The target is methionine--tRNA ligase from the Patescibacteria group.

Target sequence: MVTHDDFKKIEIRVGEILSAERLEGSEKLLKLSVDLGEERPRQVIAGIAPFFLDPFVLVGKRCAFAANLEPRQILGEISEAMILAAASKQSLSLLEVGSAIPSGMLIR

Starting nanobody (VHH), numbered sequentially along the chain: QVQLQESGGGLVQAGDSLRLSCTTSGSIFSIFTRGWFRQAPGEEREFGASILGDGSADYADSVKGRFTISRDNAKNTVYLQMNSLKAEDTAVYYCAAAVTLKESPDEVRSYWGQGTQVTVSS

Predicted complex (target, then binder):
């Protein structure tokens, strides 16, 4: 069981997807550039490619990201955050945030 | 394997409507998304529309408001309703799908149909 104090250790923040493309060598992964309210965008590698025949439809979406995970190397690329989604065999729902909420805002 | 078969293309006049169909067959385990791309002579293939298994859809800006993608999961068919057609919509329309096969349910693969010609005369 996870305590409330343990849960607070995770920083979930609003990010805007600035670009999205398929990761070379993978049918499952997208490479995203994400504005998390910092000086530079972060790169995010996400396993959502099968749901987006054209990843460009993601550009401009404002979504929830786990922002304080250790970076991971995936197929030679560094992933610096994790996009949050609910998925099944038939659907994917990104956790999107309304337009009034600035990039980088903490979600609690 | 998986086959995608398009139908419904043809010659129409500007302002007309046309409905394309794409039937998916084969040893499919999961269907992630299906959709339509198009390619005019001398152009790169362009995204048109896509639909998930739950019916949620995405559209290219160039067709939003005029084209509607839908599906009939019982028939393994997706449709593209194209209204207010313009000469600029003249292209070969390709159905596409991202699926996994029953023999390899963890391996996502993309499949394309042979294409159907849509010609819009002015």

All structures and outcomes here are computed predictions, and none has been checked by experiment.

## Trial 1: L52V+D54S

In the binder's CDR2, Leu52 rests against target Phe51, and Asp54 against target Ser91. As a variant of the starting design, L52V+D54S is predicted to be about equally effective, so the start remains the current lead. Val52 still reaches Phe51, while Ser54 only grazes target Gln90 and Ser91. The smaller pair seems tolerated, perhaps because the hydrophobic contact survives.

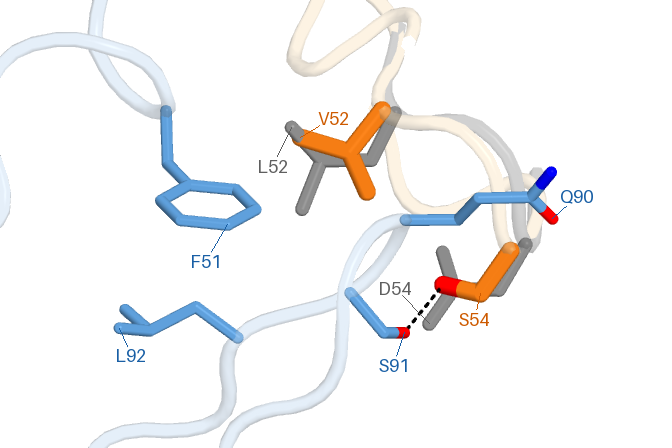
L52V+D54S near target Phe51, Gln90 and Ser91, with old side chains gray, new ones orange and target residues blue. Throughout, dashed lines are the polar contacts of just the one model drawn; the text goes by what most predictions agree on, which may be fewer bonds.

## Trial 2: T33S

Thr33 in CDR1 lies against target Phe51 and Leu53. Following T33S, predicted binding is enhanced, and this variant becomes the current lead. Ser33 keeps both contacts and adds a hydrogen bond to the backbone of target Pro50. Losing the methyl group probably frees the hydroxyl to turn toward that backbone.

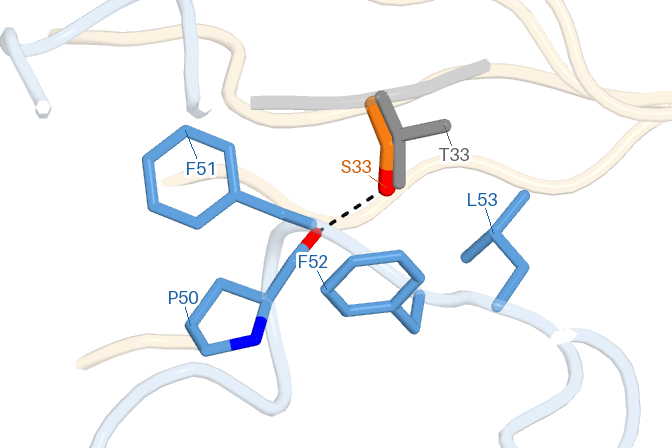
T33S beside target Pro50, Phe51 and Leu53.

## Trial 3: A98E

Ala98 in CDR3 sits against target Pro50. Swap in A98E and the binder is expected to end up far weaker. The variant cannot be placed reliably on the target, so its contacts are unknown. A long, charged glutamate plausibly fits badly where a methyl group meets a nonpolar ring.

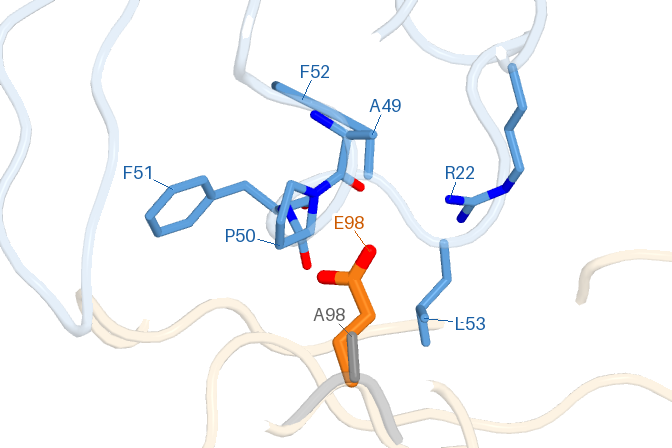
A98E laid onto the earlier design's pose, near target Arg22, Pro50 and Leu53.

## Trial 4: F32Y+V108Y

Phe32 in CDR1 contacts target Pro50 and Phe51, and Val108 in CDR3 contacts target Glu27, Lys28 and Pro50. Assuming the binder acquires F32Y+V108Y, the modelled complex will be far less stable. Tyr32 additionally reaches target Lys89, but Tyr108 loses Glu27, and binder Asp106 loses its backbone hydrogen bond to Lys28. The bulk at 108 may displace CDR3, though neither swap is tested alone.

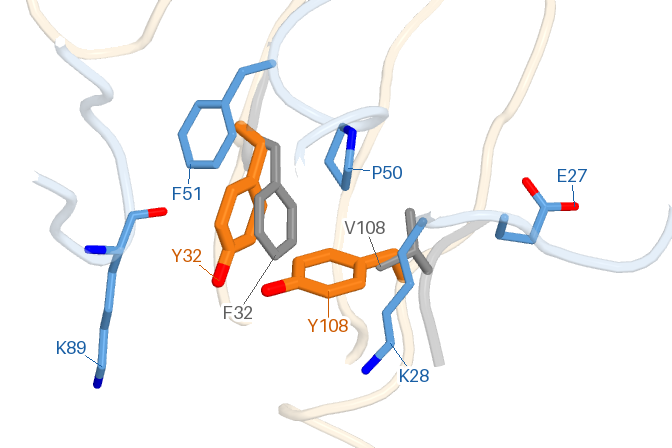
F32Y+V108Y with target Glu27, Lys28, Pro50, Phe51 and Lys89.

## Trial 5: S33D

Binder Ser33 hydrogen-bonds to the backbone of target Pro50 and touches target Phe51 and Leu53. As a variant of the current lead, S33D is predicted to be a much weaker binder. No dependable binding arrangement emerges. Charged aspartate cannot donate a hydrogen bond as serine does, and is probably costly to bury among nonpolar neighbors.

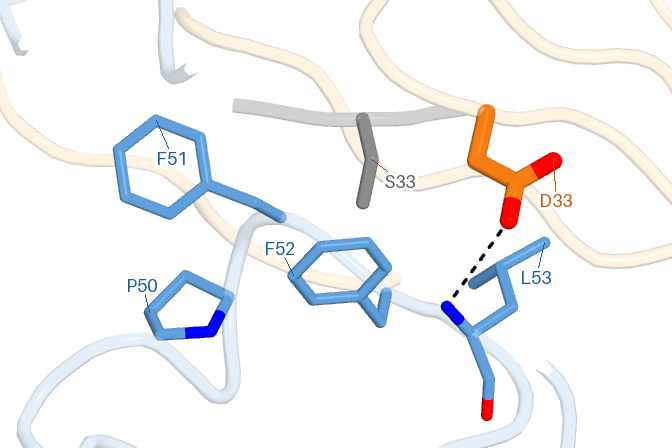
S33D beside target Pro50, Phe51 and Leu53.

## Trial 6: G35S+D106N

Gly35 in CDR1 just brushes target Leu53, while the backbone of Asp106 in CDR3 hydrogen-bonds to target Lys28. Following G35S+D106N, computed binding is sharply reduced. The binder's placement becomes uncertain. Crowding at 35 or the loss of a negative charge near the lysine could each contribute.

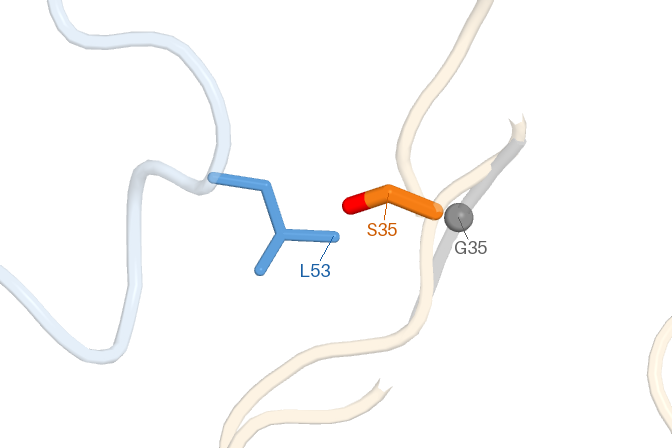
G35S laid onto the earlier design's pose, next to target Leu53.

## Trial 7: D54N+V108Y

Binder Asp54 contacts target Ser91, and binder Val108 lies against target Glu27, Lys28 and Pro50. Swap in D54N+V108Y and the binder ends up much weaker in the prediction. Both new residues keep those partners. However, binder Asp106 trades its backbone hydrogen bond to Lys28 for a salt bridge, and binder Ser110 loses a hydrogen bond to Glu27. As in trial 4, tyrosine at 108 may disturb the loop around it.

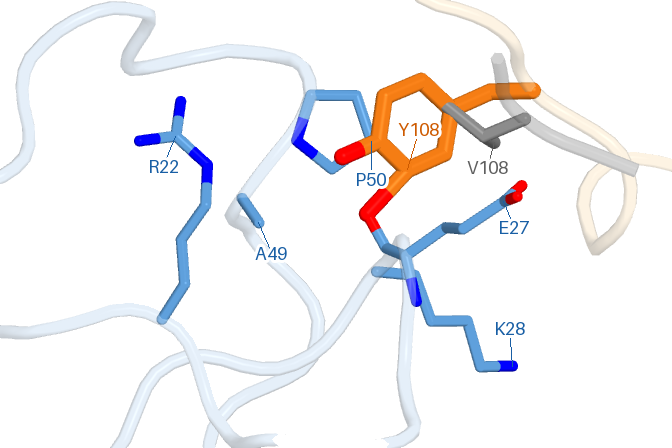
V108Y among target Glu27, Lys28 and Pro50.

## Trial 8: G35M

Binder Gly35 has no side chain and makes only marginal contact with target Leu53. If the binder acquires G35M, the complex is expected to be far less stable. The modelled placement is too uncertain to show contacts. Methionine suits leucine chemically, so lack of room is the likelier problem.

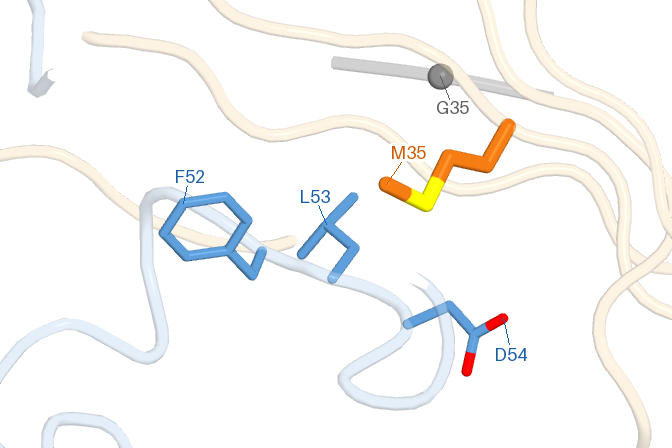
G35M near target Phe52, Leu53 and Asp54.

## Trial 9: S33P

Binder Ser33 offers its hydroxyl to the backbone of target Pro50, alongside target Phe51 and Leu53. The S33P variant of the current lead is a far weaker predicted binder. It has no reliable position on the target. Proline removes the hydroxyl and restricts the backbone, which may also reshape CDR1.

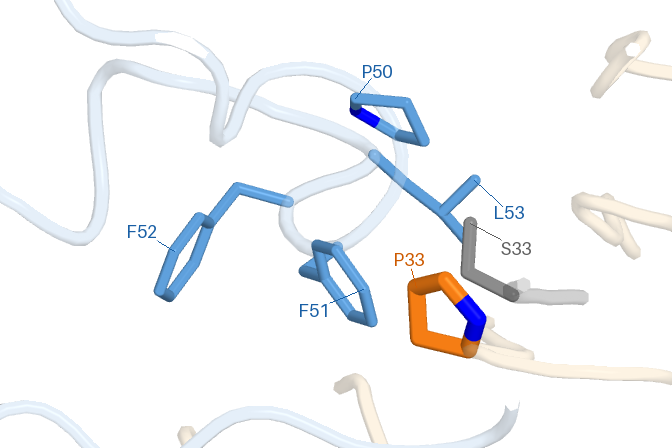
S33P beside target Pro50, Phe51 and Leu53.

## Trial 10: F32L+D106Y

Binder Phe32 covers target Pro50 and Phe51, and binder Asp106 bonds through its backbone to target Lys28. Following F32L+D106Y, modelled binding is reduced. Leu32 touches the same residues and Tyr106 retains the backbone bond, so the contacts do not explain the drop. Either the aromatic ring at 32 or the charge at 106 could matter.

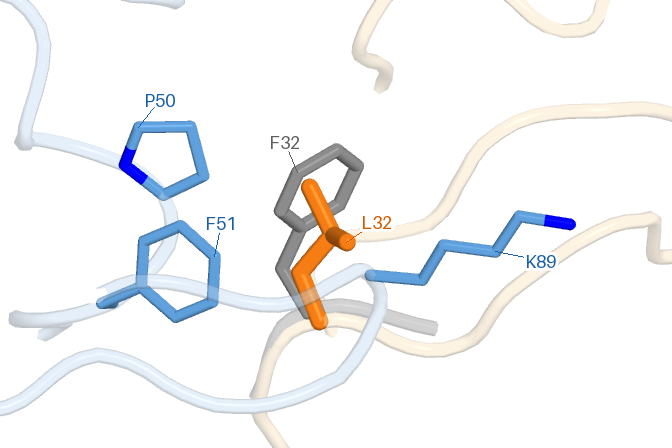
F32L with target Pro50, Phe51 and Lys89.

## Trial 11: F29L+S33N

In CDR1, Phe29 skims target Lys89, while Ser33 bonds to the backbone of target Pro50. Swap in F29L+S33N and the binder is predicted to end up far weaker. No trustworthy structure of the complex results. Given the other swaps at 33, an oversized asparagine is the likelier cause, although this pair cannot establish that.

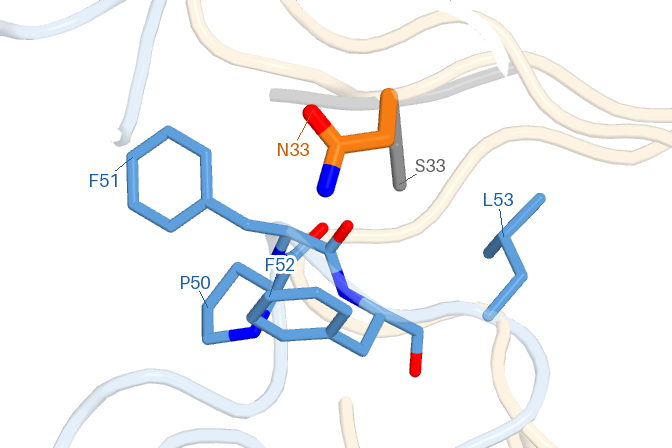
S33N laid onto the earlier design's pose, by target Pro50, Phe51 and Leu53.

## Trial 12: F29Y+S30I

Phe29 and Ser30 in CDR1 both make only glancing contact with target Lys89. Assuming the binder acquires F29Y+S30I, the computed complex will be more stable, and both swaps join T33S in the current lead. Ile30 now lies against Lys89, while Tyr29 still only grazes it. Isoleucine plausibly suits the hydrocarbon stretch of the lysine side chain, but the gain belongs to the pair.

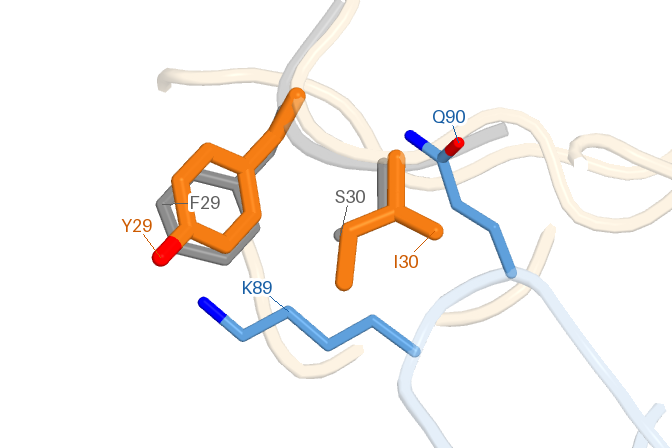
F29Y+S30I near target Lys89 and Gln90.

## Trial 13: F32S+A97V

Binder Phe32 rests on target Pro50 and Phe51, and Ala97 in CDR3 lightly touches target Leu53. As a variant of the current lead, F32S+A97V is predicted to be a weaker binder. Both positions keep their partners. Binder Ile30 gains contact with target Gln90, and binder Asp106 exchanges its backbone bond to target Lys28 for a salt bridge. Serine covers much less nonpolar surface than phenylalanine, which may account for the loss.

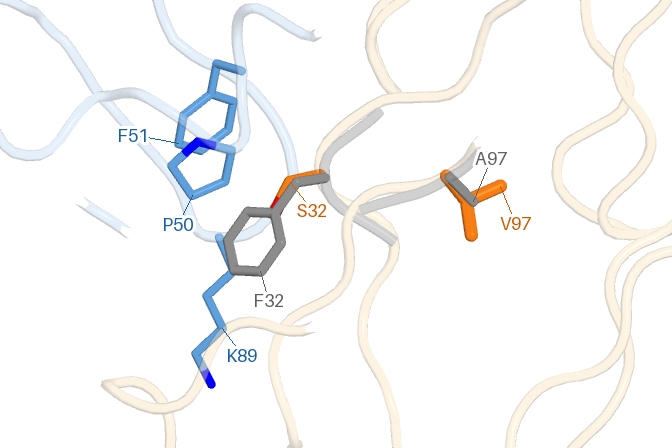
F32S+A97V with target Pro50, Phe51 and Lys89.

## Trial 14: F32L+D54P

Binder Phe32 meets target Pro50 and Phe51. In the current lead, binder Asp54 touches and hydrogen-bonds to target Ser91, and shares a backbone-to-backbone bond with target Gln90. Following F32L+D54P, predicted binding is reduced. Leu32 keeps its partners and binder Ile30 reaches Gln90, but Pro54 touches Ser91 without either hydrogen bond. Proline's lack of a backbone NH may contribute, as may the missing ring at 32.

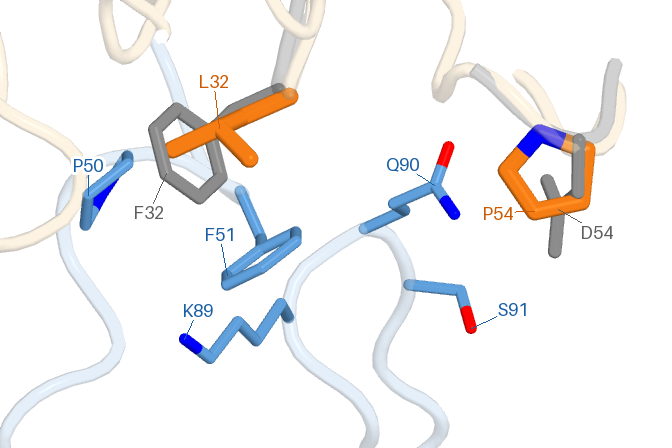
F32L+D54P with target Pro50, Phe51, Gln90 and Ser91.

## Trial 15: R34M+D54N

Arg34 in CDR1 brushes target Leu53, and binder Asp54 hydrogen-bonds to target Gln90 and Ser91. Swap in R34M+D54N and the design is expected to bind much like the current lead, which stays in place. Met34 remains marginal, and Asn54 touches Ser91 without either bond. Those bonds appear dispensable, unless the methionine offsets their loss.

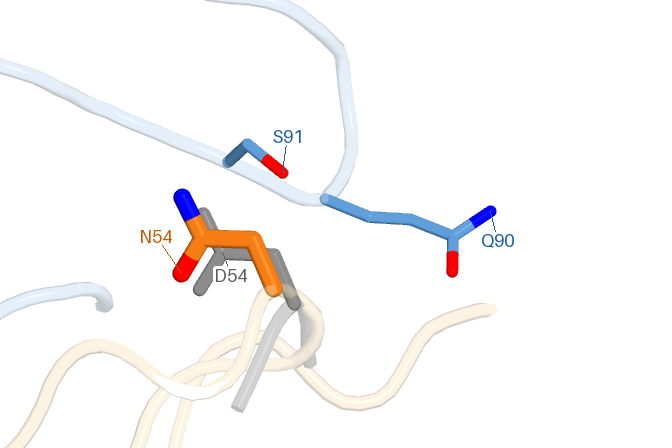
D54N beside target Gln90 and Ser91.

## Trial 16: L52I+D54N

In CDR2, Leu52 contacts target Phe51, while Asp54 bonds to target Gln90 and Ser91. Once the binder acquires L52I+D54N, the modelled complex is more stable, and both swaps enter the current lead. Ile52 touches target Leu92 as well as Phe51, and Asn54 rests against Ser91 and hydrogen-bonds to it through its own backbone. Since D54N brings no gain in its other pairings, the wider hydrophobic contact is a plausible reason, though L52I is not isolated.

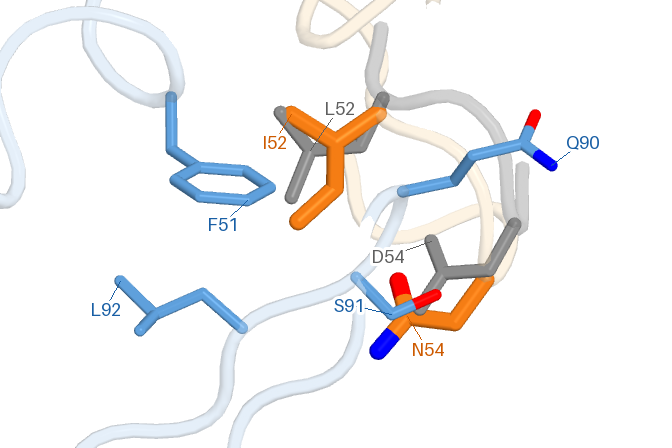
L52I+D54N with target Phe51, Gln90, Ser91 and Leu92.

## Trial 17: I52Y

Binder Ile52 bridges target Phe51 and Leu92. As a variant of the current lead, I52Y is computed to be a much weaker binder. Tyr52 keeps Phe51 but exchanges Leu92 for target Phe52, and binder Ser50 loses contact with target Leu53. The large ring probably cannot settle where the branched aliphatic side chains fit.

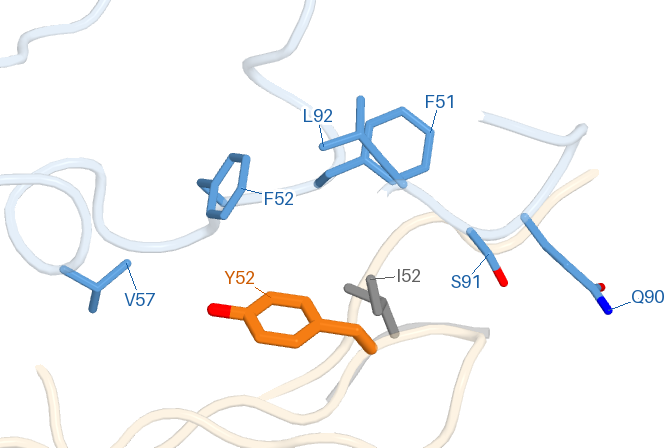
I52Y among target Phe51, Phe52 and Leu92.

## Trial 18: G35A+A96P

Gly35 in CDR1 and Ala96 in CDR3 each lie just within reach of target Leu53. Following G35A+A96P, predicted binding is greatly reduced. Ala35 now presses on Leu53 and Pro96 stays peripheral. Binder Phe37 gains contact with target Asp54, while binder Ser50 loses Leu53. Even a methyl at 35 may shift this patch, though proline could also distort the binder's backbone.

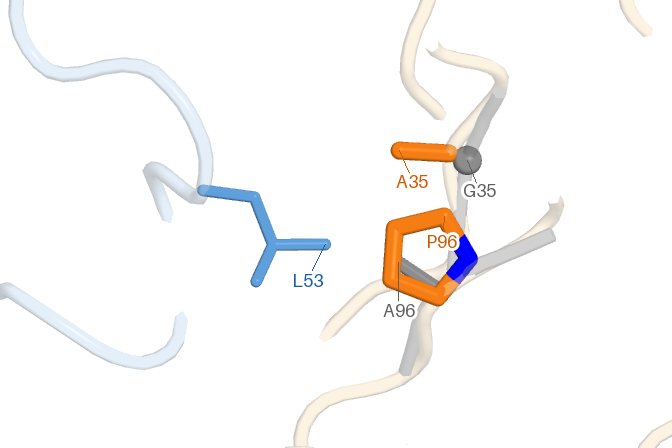
G35A+A96P near target Leu53.

## Trial 19: A98W

The methyl group of binder Ala98 lies by target Pro50. Swap in A98W and the binder is expected to end up far weaker. Its position on the target cannot be assigned with confidence. Because tryptophan and glutamate fare alike despite their different chemistry, size is the probable limit.

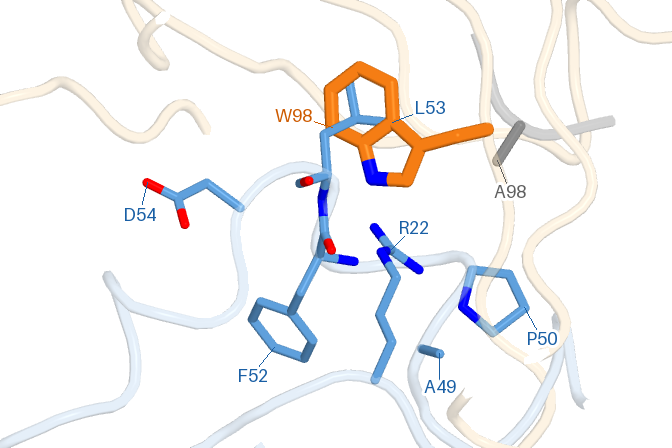
A98W laid onto the earlier design's pose, near target Pro50, Phe52 and Leu53.

## What the target wants from a binder

The best design comes from trial 16 and carries F29Y+S30I+T33S+L52I+D54N. It is predicted to bind far better than the start, and its interface is modelled with confidence.

Final sequence: QVQLQESGGGLVQAGDSLRLSCTTSGSIYIIFSRGWFRQAPGEEREFGASIIGNGSADYADSVKGRFTISRDNAKNTVYLQMNSLKAEDTAVYYCAAAVTLKESPDEVRSYWGQGTQVTVSS

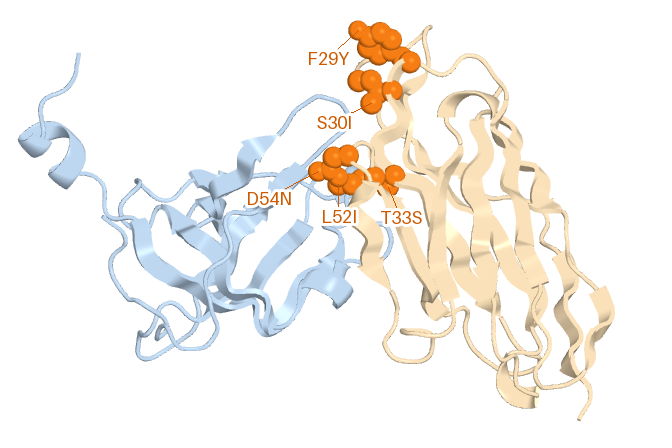
The final complex, with the target pale blue, the binder pale orange and side chains that differ from the start as orange spheres.

The predictions favor a close fit around target Pro50, Phe51 and Leu53. On the binder, that means phenylalanine at 32, serine at 33 to bond with the target backbone, glycine at 35 and alanine at 98. Binder Phe37 and Ser50 also meet Leu53, while binder Phe47 and Asp58 meet target Val57; these four are never varied.

Along target Lys89 to Leu92, the predictions favor branched hydrophobic residues at binder positions 30 and 52. They arrive paired with Tyr29, which hydrogen-bonds to Lys89 in the final model, and Asn54, at a position that seems to accept several small polar residues. Backbone hydrogen bonds from binder Gly53 to target Gln90 and from binder Asp106 to target Lys28 complete the interface, along with the binder's compact Val108.

The predictions argue against large side chains at binder positions 35 and 98, tyrosine at 52, and aspartate or proline at 33. On the less direct evidence of paired swaps, they also disfavor asparagine at 33, tyrosine at 108, and replacing Phe32 or Asp106.